The target is the phage gp6-like head-tail connector protein from Vibrio.

Target sequence: MLDLVKVKNQCSIDDDITEHDQQLTLYLSAAKRAVENYLNRPVYWTQEEVPQDPELVPENAFVAREDTELAVLLLIGHWFAHREAVTENSVKTLPLGVSFLLDFDRDINL

Starting nanobody, numbered sequentially along the chain: QVQLQESGGGLVQAGGSLRLSCAASGSISSFFYMGWYRQAPGKQREFVAISTEKLIYYAGSVKGRFTISRDNAKNTVYLQMNSLEPEDTAVYYCNVADEDEAYWGQGTQVTVSA

Here is the predicted structure of the unmutated complex.
């Protein structure tokens, strides 16, 4: 499960250091969105997020796995190491190692 | 450029164990991760295990049976596979990747007989 504790661990920040919490929370949200866009499908980040009514679940929905979560963490670590400002536009380009994790699960429409 | 060489595959009876190794021929100190994927005949290549500096992940189907480890001095990652089942039969591929480069090995066959 993705949380701020895992994000801080990825960035080598002790749990009790809160100086970066706002920035890391923004990175987490942006990284999830970047991965969702790359996969080109609706993503549920936990099983608990999946609606119980199957009519409410999109046909191509994807429930994140451990490699999906790693892709998010790697992207956040990359941005944090480079102290980059994150916007909607800055999340359109993924490092190769990140996209490499995601490629098998992409929904590629013809 | 980095070359990856897997070893340790083979034929084993159900319930048995194997240890896979993946040695890199060049420096891998900047890679985001090293890991293992597998592909059974007629199936997609699937995630098995990945190790970063900070975290280790397993696919649910192998958790508790497989253990990934690494030796940073030798640029080598290992996969200890215990309690093997026929469904684990596949070609196992080592991989490494960073922001600019990603590499697969050539694969090593693991066959688990009933």
């Amino acid at each position: 499960m993705l949380d701020l504790v895992k994000v801080k661990n990825q960035c080598s920040i002790d749990d009790d250091i809160t100086e970066h919490d706002q920035q890391l929370t923004l990175y987490l949200s942006a990284a999830k969105r970047a991965v969702e866009n790359y996969l080109n499908r609706p993503v549920y980040w936990t099983q608990e997020e999946v609606p119980q009514d199957p009519e409410l679940v999109p046909e191509n929905a994807f429930v994140a796995r451990e490699d999906t979560e790693l892709a998010v963490l790697l992207l956040i670590g990359h941005w944090f190491a480079h102290r980059e400002a994150v916007t909607e536009n800055s999340v359109k380009t993924l490092p190769l190692g990140v996209s490499f994790l995601l490629d098998f699960d992409r929904d590629i429409n013809l | 450029q980095v070359q990856l060489q897997e070893s340790g595959g083979g034929l084993v009876q159900a319930g048995g164990s194997l240890r896979l190794s993946c040695a890199a021929s060049g420096s891998i100190s900047s890679f985001f991760y090293m890991g293992w994927y597998r592909q059974a005949p007629g199936k997609q290549r699937e995630f098995v295990a990945i190790s970063t500096e900070k975290l280790i992940y397993y696919a649910g189907s192998v958790k508790g049976r497989f253990t990934i480890s690494r030796d940073n001095a030798k640029n080598t990652v290992y996969l200890q596979m215990n309690s093997l089942e026929p469904e684990d039969t596949a070609v196992y591929y080592c991989n490494v990747a960073d922001e600019d480069e990603a590499y697969w090995g050539q694969g090593t066959q693991v066959t688990v007989s009933a």

All structures and outcomes here are computer predictions, untested by experiment.

## Step 1: positions 32 and 55

Is it worth swapping the binder's F to M at position 32 and L to G at 55? Probably, yes: a gain in binding is predicted, and both swaps carry forward. In CDR1, F32 rests against target L74, which M32 only grazes. In CDR2, G55 gives up faint contacts with target N9 and L73. Binder K54 and Y57 gain contacts, so the less bulky residues may let CDR2 settle closer.

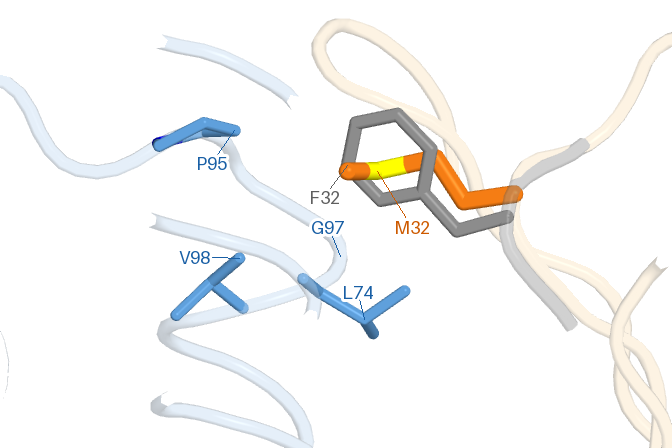
F to M at 32 near target L74, G97 and V98, with the old side chain gray, the new orange and target residues blue. Only one of the repeated predictions is pictured each time, with dashes for its possible hydrogen bonds; the discussion ignores those that don't recur across predictions.

## Step 2: positions 33, 52 and 98

Do Y to F at 33, T to I at 52 and D to Q at 98 improve binding, or are they a liability? They are a large predicted liability, leaving no reliable pose. Binder Y33 lies against target L74 and L101 and hydrogen-bonds to the G97 backbone. Losing its hydroxyl may matter, but so may disturbing binder T52 at target L70, or binder D98 at target G97.

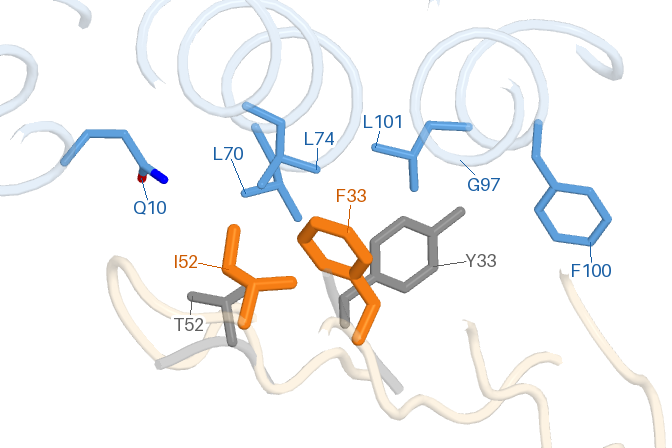
Y to F at 33 and T to I at 52, overlaid on the earlier pose near target L70, L74 and G97.

## Step 3: positions 33 and 58

With Y to D at 33 and Y to S at 58, does the binder hold on differently? Yes, its predicted hold is far weaker, and the pose is uncertain. A carboxylate probably suits the target's leucines poorly. Binder Y58 bonds to target E66 through its backbone, so serine's effect is harder to judge.

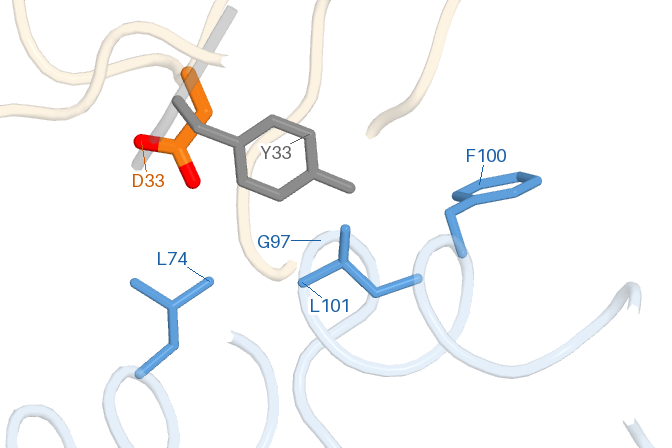
Y to D at 33 beside target L74, G97 and L101.

## Step 4: positions 57 and 97

Would Y to W at 57 and A to H at 97 pay off? Probably not; binding is predicted to fall. Binder W57 adds target E66 to its L70 and L73 contacts, while H97 in CDR3 presses against target L96, G97 and F100. The extra contact does not explain the decline.

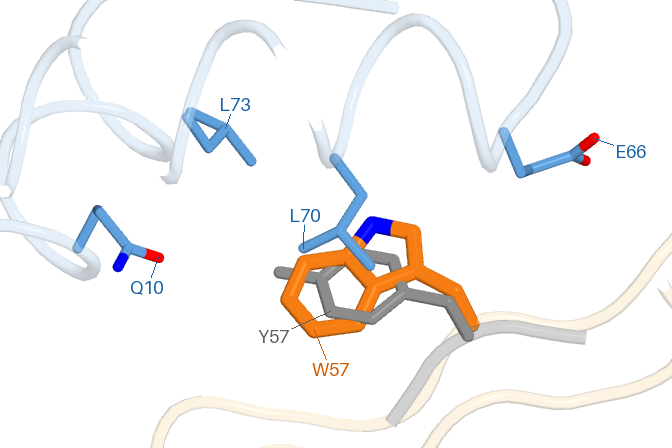
Y to W at 57 beside target E66, L70 and L73.

## Step 5: positions 33 and 57

Does Y to H at both 33 and 57 help or hurt? It hurts predicted binding badly. Binder H33 keeps only target L74, and H57 only L70. The smaller, more polar rings seem to cover this greasy surface less well.

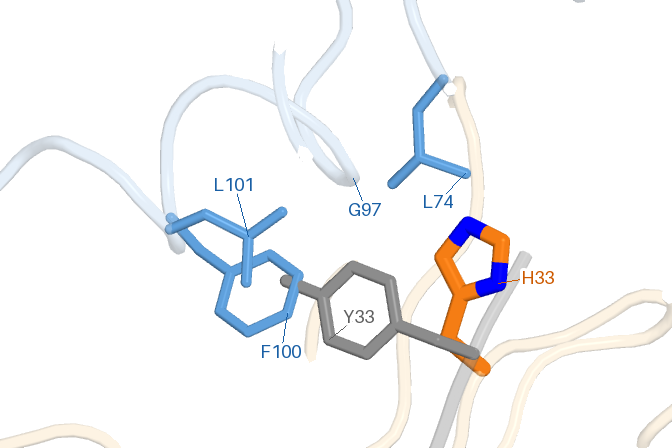
Y to H at 33 near target L74, G97 and L101.

## Step 6: positions 58 and 100

Do Y to Q at 58 and D to Y at 100 change the binder's grip? Yes, it is predicted to hold better, making this the best design so far. The contacts don't show why: binder 58 keeps its backbone bond to target E66, and binder 100 still just brushes target L96.

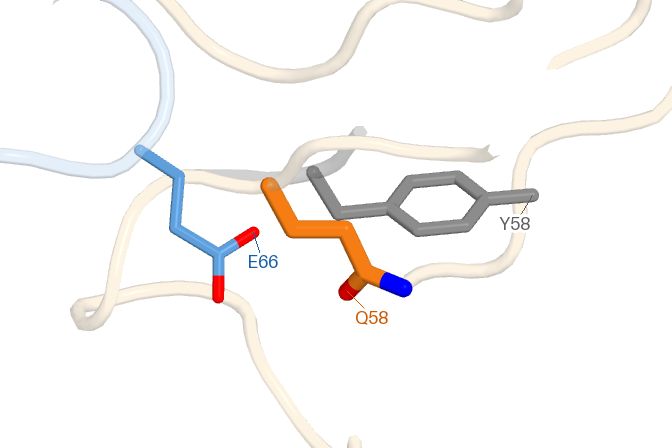
Y to Q at 58 beside target E66.

## Step 7: positions 54 and 95

Are K to Q at 54 and N to V at 95 worth making? Probably not; predicted binding drops sharply. Binder V95 sits more firmly against target F100, but Q54 lacks lysine's hydrogen bond to target S12. Binder Y33 also loses target L101, so the costs may outweigh the added packing.

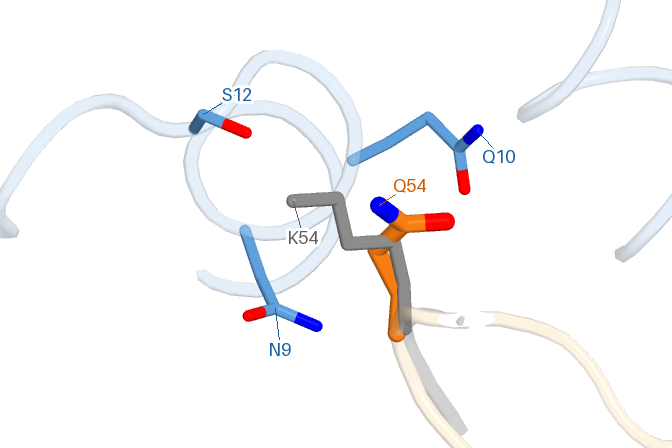
K to Q at 54 near target N9, Q10 and S12.

## Step 8: positions 33, 54 and 57

Are Y to F at 33, K to Y at 54 and Y to W at 57 an asset or a liability? They are a serious predicted liability, with no trustworthy pose. Binder 33 again loses the hydroxyl that can bond to target G97, while larger side chains may crowd CDR2 near target Q10 and L70.

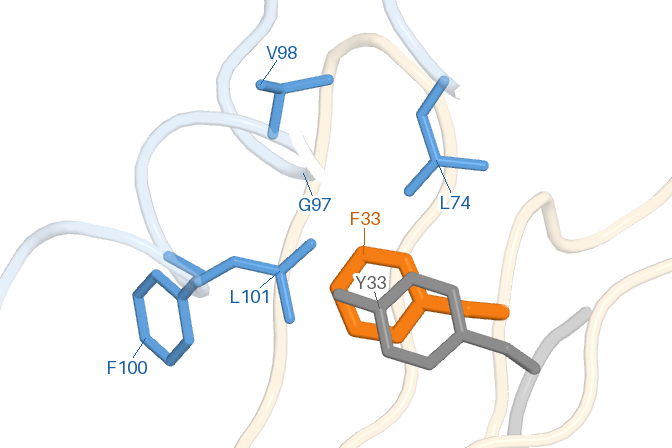
Y to F at 33 near target L74, G97 and L101.

## Step 9: positions 54 and 100

Does the binder hold differently with K to Q at 54 and Y to D at 100? Yes, it is predicted to lose some hold. The pose shifts, and binder Q54 hydrogen-bonds to target Q10 and the L74 backbone. Binder Y33 trades target L74 and L101 for L96, and binder D100 makes no lasting contact. The new bonds apparently fail to compensate.

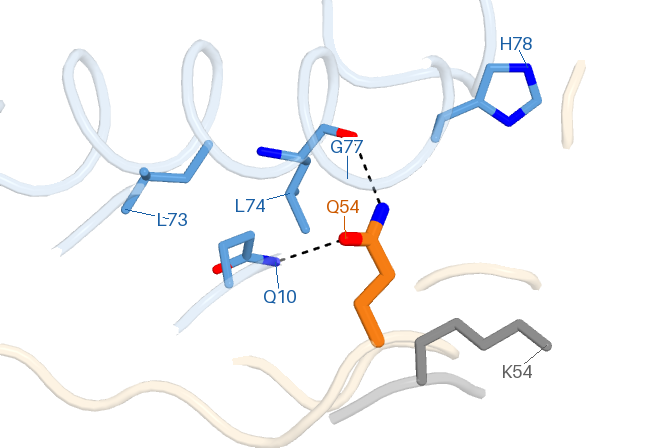
K to Q at 54 near target Q10, L74 and G77, with the old binder overlaid on the new pose.

## Step 10: positions 33 and 52

Is there value in Y to I at 33 and T to L at 52? Probably not; predicted binding falls steeply and no convincing pose emerges. Both swaps remove a hydroxyl, and isoleucine cannot supply tyrosine's bond to target G97. Greasiness alone seems insufficient.

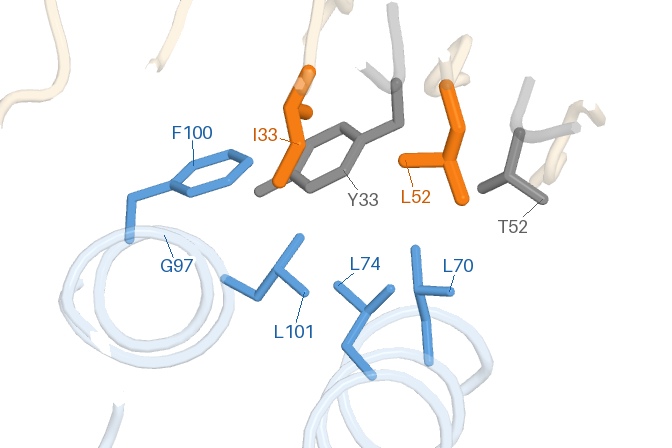
Y to I at 33 and T to L at 52 near target L70, L74 and G97.

## Step 11: positions 33 and 95

Do Y to L at 33 and N to W at 95 improve binding or harm it? Neither; the prediction is neutral, and they are not kept. Binder L33 retains only target L74, but W95 covers target F100 and L101. The large ring may make up for the missing tyrosine.

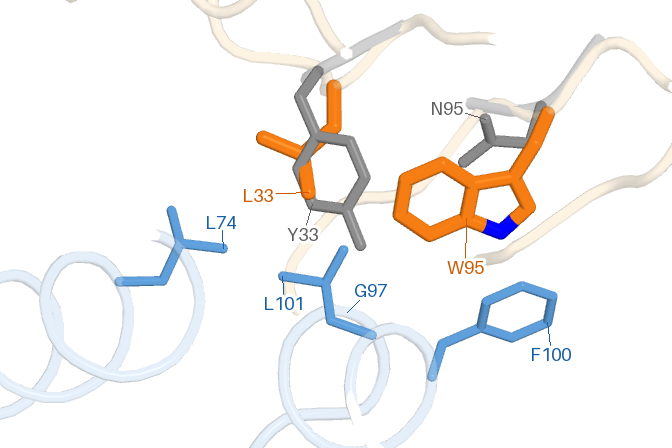
Y to L at 33 and N to W at 95 near target L74, F100 and L101.

## Step 12: positions 57 and 58

With Y to F at 57 and Q to F at 58, is the hold any different? Not really; it is predicted to stay the same, so neither is adopted. Binder F57 still meets target E66, L70 and L73, and F58 preserves the backbone bond to E66. In this pose, the hydroxyl at 57 looks dispensable.

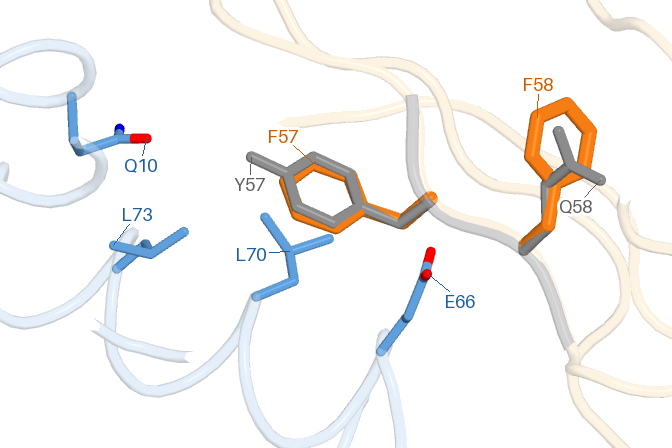
Y to F at 57 and Q to F at 58 near target E66, L70 and L73.

## Step 13: positions 33 and 50

Should the binder take Y to R at 33 and I to L at 50? Probably not; a large loss of binding is predicted. Binder L50 still meets target L70. R33 keeps the bond to target G97 but loses L74, and its charge may be unwelcome among leucines.

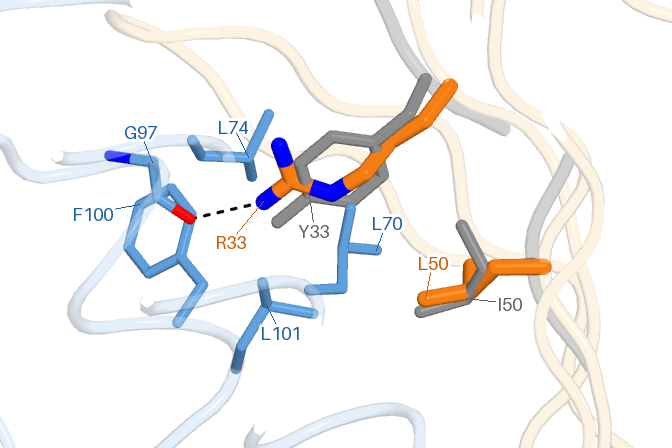
Y to R at 33 and I to L at 50 near target L70, L74 and G97.

## Step 14: positions 33, 55 and 58

Do Y to I at 33, G to L at 55 and Q to Y at 58 help or hinder? They greatly hinder predicted binding, and the pose is unresolved. The swaps at 55 and 58 restore starting residues, so suspicion falls on isoleucine, which cannot reproduce tyrosine's bond to target G97.

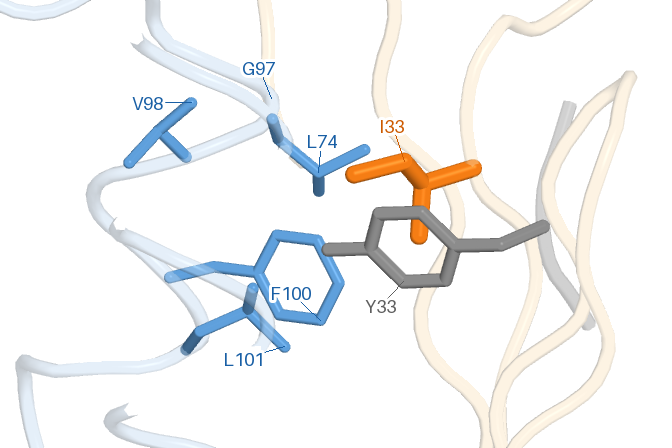
Y to I at 33 near target L74, G97 and L101.

## Step 15: positions 54, 99 and 100

Do K to Y at 54, E to I at 99 and Y to L at 100 alter the grip? Yes, the modelled grip is much weaker. Binder Y54 keeps lysine's contacts, and L100 only skims the target. Binder I99 loses glutamate's hydrogen bond to target H78, and its backbone bond moves from target L96 to G97, either of which may contribute.

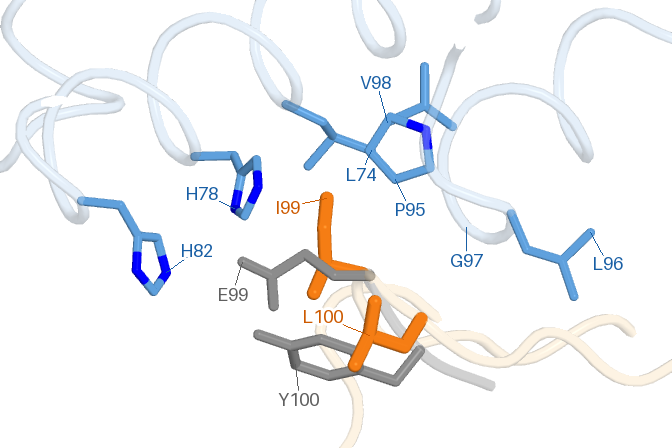
E to I at 99 and Y to L at 100 near target H78, L96 and G97.

## Step 16: positions 50 and 102

Are I to V at 50 and A to N at 102 worthwhile? Probably not; binding is expected to fall a long way. Binder 50 still meets target L70 and binder 102 still meets target F100, so the contacts leave this unexplained. A shorter valine or a polar amide might fit those oily partners less well.

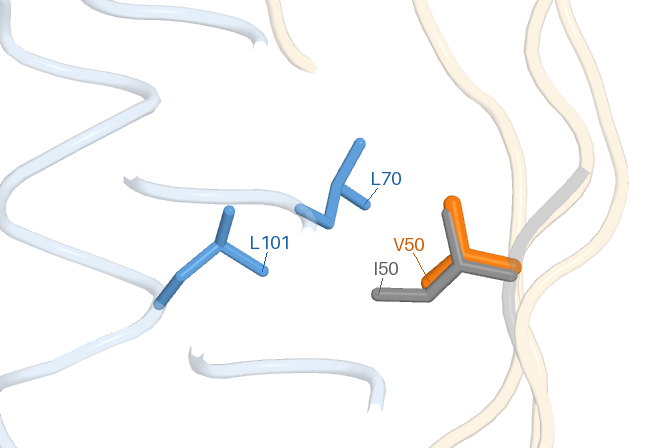
I to V at 50 near target L70 and L101.

## Step 17: positions 33 and 57

Do Y to S at 33 and Y to T at 57 strengthen binding or weaken it? They weaken it greatly in the prediction. Binder S33 loses tyrosine's contacts and only grazes target F100, while T57 loses target L73. Small hydroxyl side chains apparently lack the reach of the rings.

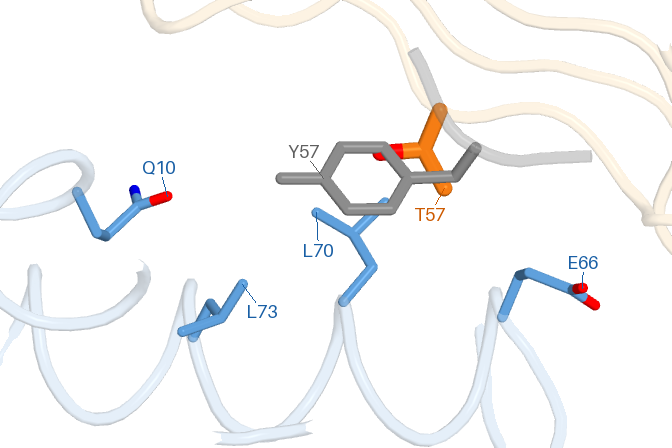
Y to T at 57 near target E66, L70 and L73.

## Step 18: positions 54, 58 and 95

With K to Q at 54, Q to Y at 58 and N to V at 95, does the binder hold differently? Yes, it is predicted to hold better, and all three carry forward. The pose shifts much as in step 9: binder Q54 bonds to target Q10 and the L74 backbone, and Y33 to the L96 backbone. Binder V95 and Y33 both rest against target F100.

Only Y58 separates this from step 7's poor result, so it matters in this combination. It makes just a faint contact with target E66, suggesting an indirect effect on the pose.

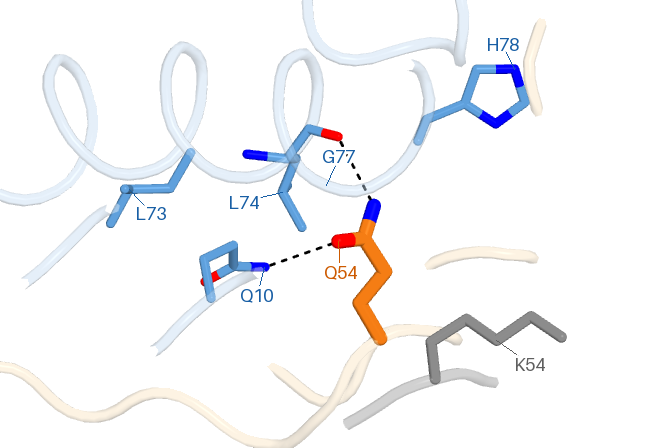
K to Q at 54 near target Q10, L74 and G77, with the old binder superimposed on the new pose.

## Step 19: positions 54 and 102

Are Q to K at 54 and A to P at 102 worth it? Probably not; a steep fall in binding is predicted. Binder K54 returns to target S12, giving up the bonds to Q10 and L74, and Y33 loses its bond to target L96. Binder P102 still meets target F100 but may strain CDR3.

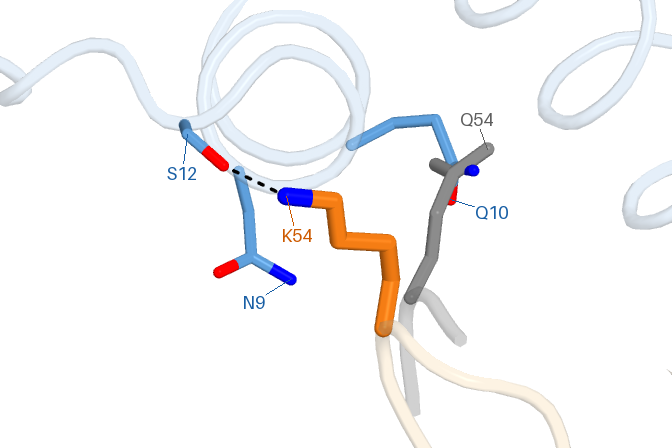
Q to K at 54 near target N9, Q10 and S12, with the old binder overlaid on the new pose.

## What does this target want?

The best design overall comes from step 18. It differs from the start by M32, Q54, G55, Y58, V95 and Y100, and is predicted to bind far better, with a confidently modelled interface.

Its sequence is: QVQLQESGGGLVQAGGSLRLSCAASGSISSFMYMGWYRQAPGKQREFVAISTEQGIYYAGSVKGRFTISRDNAKNTVYLQMNSLEPEDTAVYYCVVADEYEAYWGQGTQVTVSA

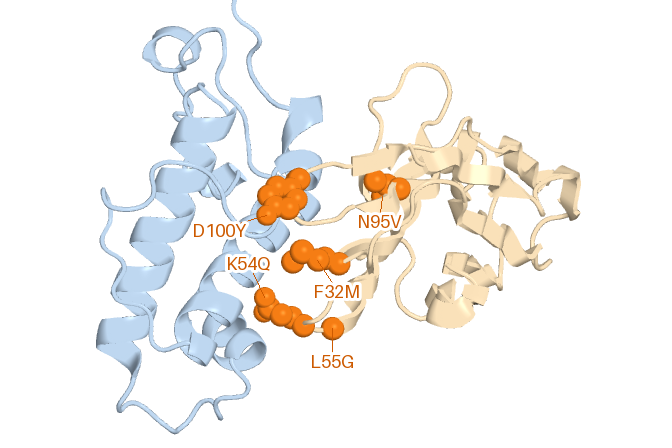
The final complex, with the target pale blue, the binder pale orange and side chains that differ from the start as orange spheres.

The predictions favor nonpolar cover for the target's hydrophobic surface. Binder Y33, I50, V95, A97 and A102 surround target F100, while binder M32 meets target L96 and binder W104 meets target F104. At 33 they favor tyrosine, which combines a ring with a hydrogen bond to the target's loop backbone. Only leucine, paired with W95, breaks even in its place. At 57 they favor tyrosine or, in the earlier pose, phenylalanine against target L70.

Around the edge, they favor hydrogen bonds from binder Q54 and Y57 to target Q10, and from the binder's framework to target R65, E66 and D67. Q54 is favored only in company with Y58 and V95.

They disfavor designs with small or charged residues at 33, histidine, threonine or tryptophan at 57, or replacements for binder I50, T52, E99 or A102. Every step combines swaps, so these warnings apply most firmly to the combinations tried.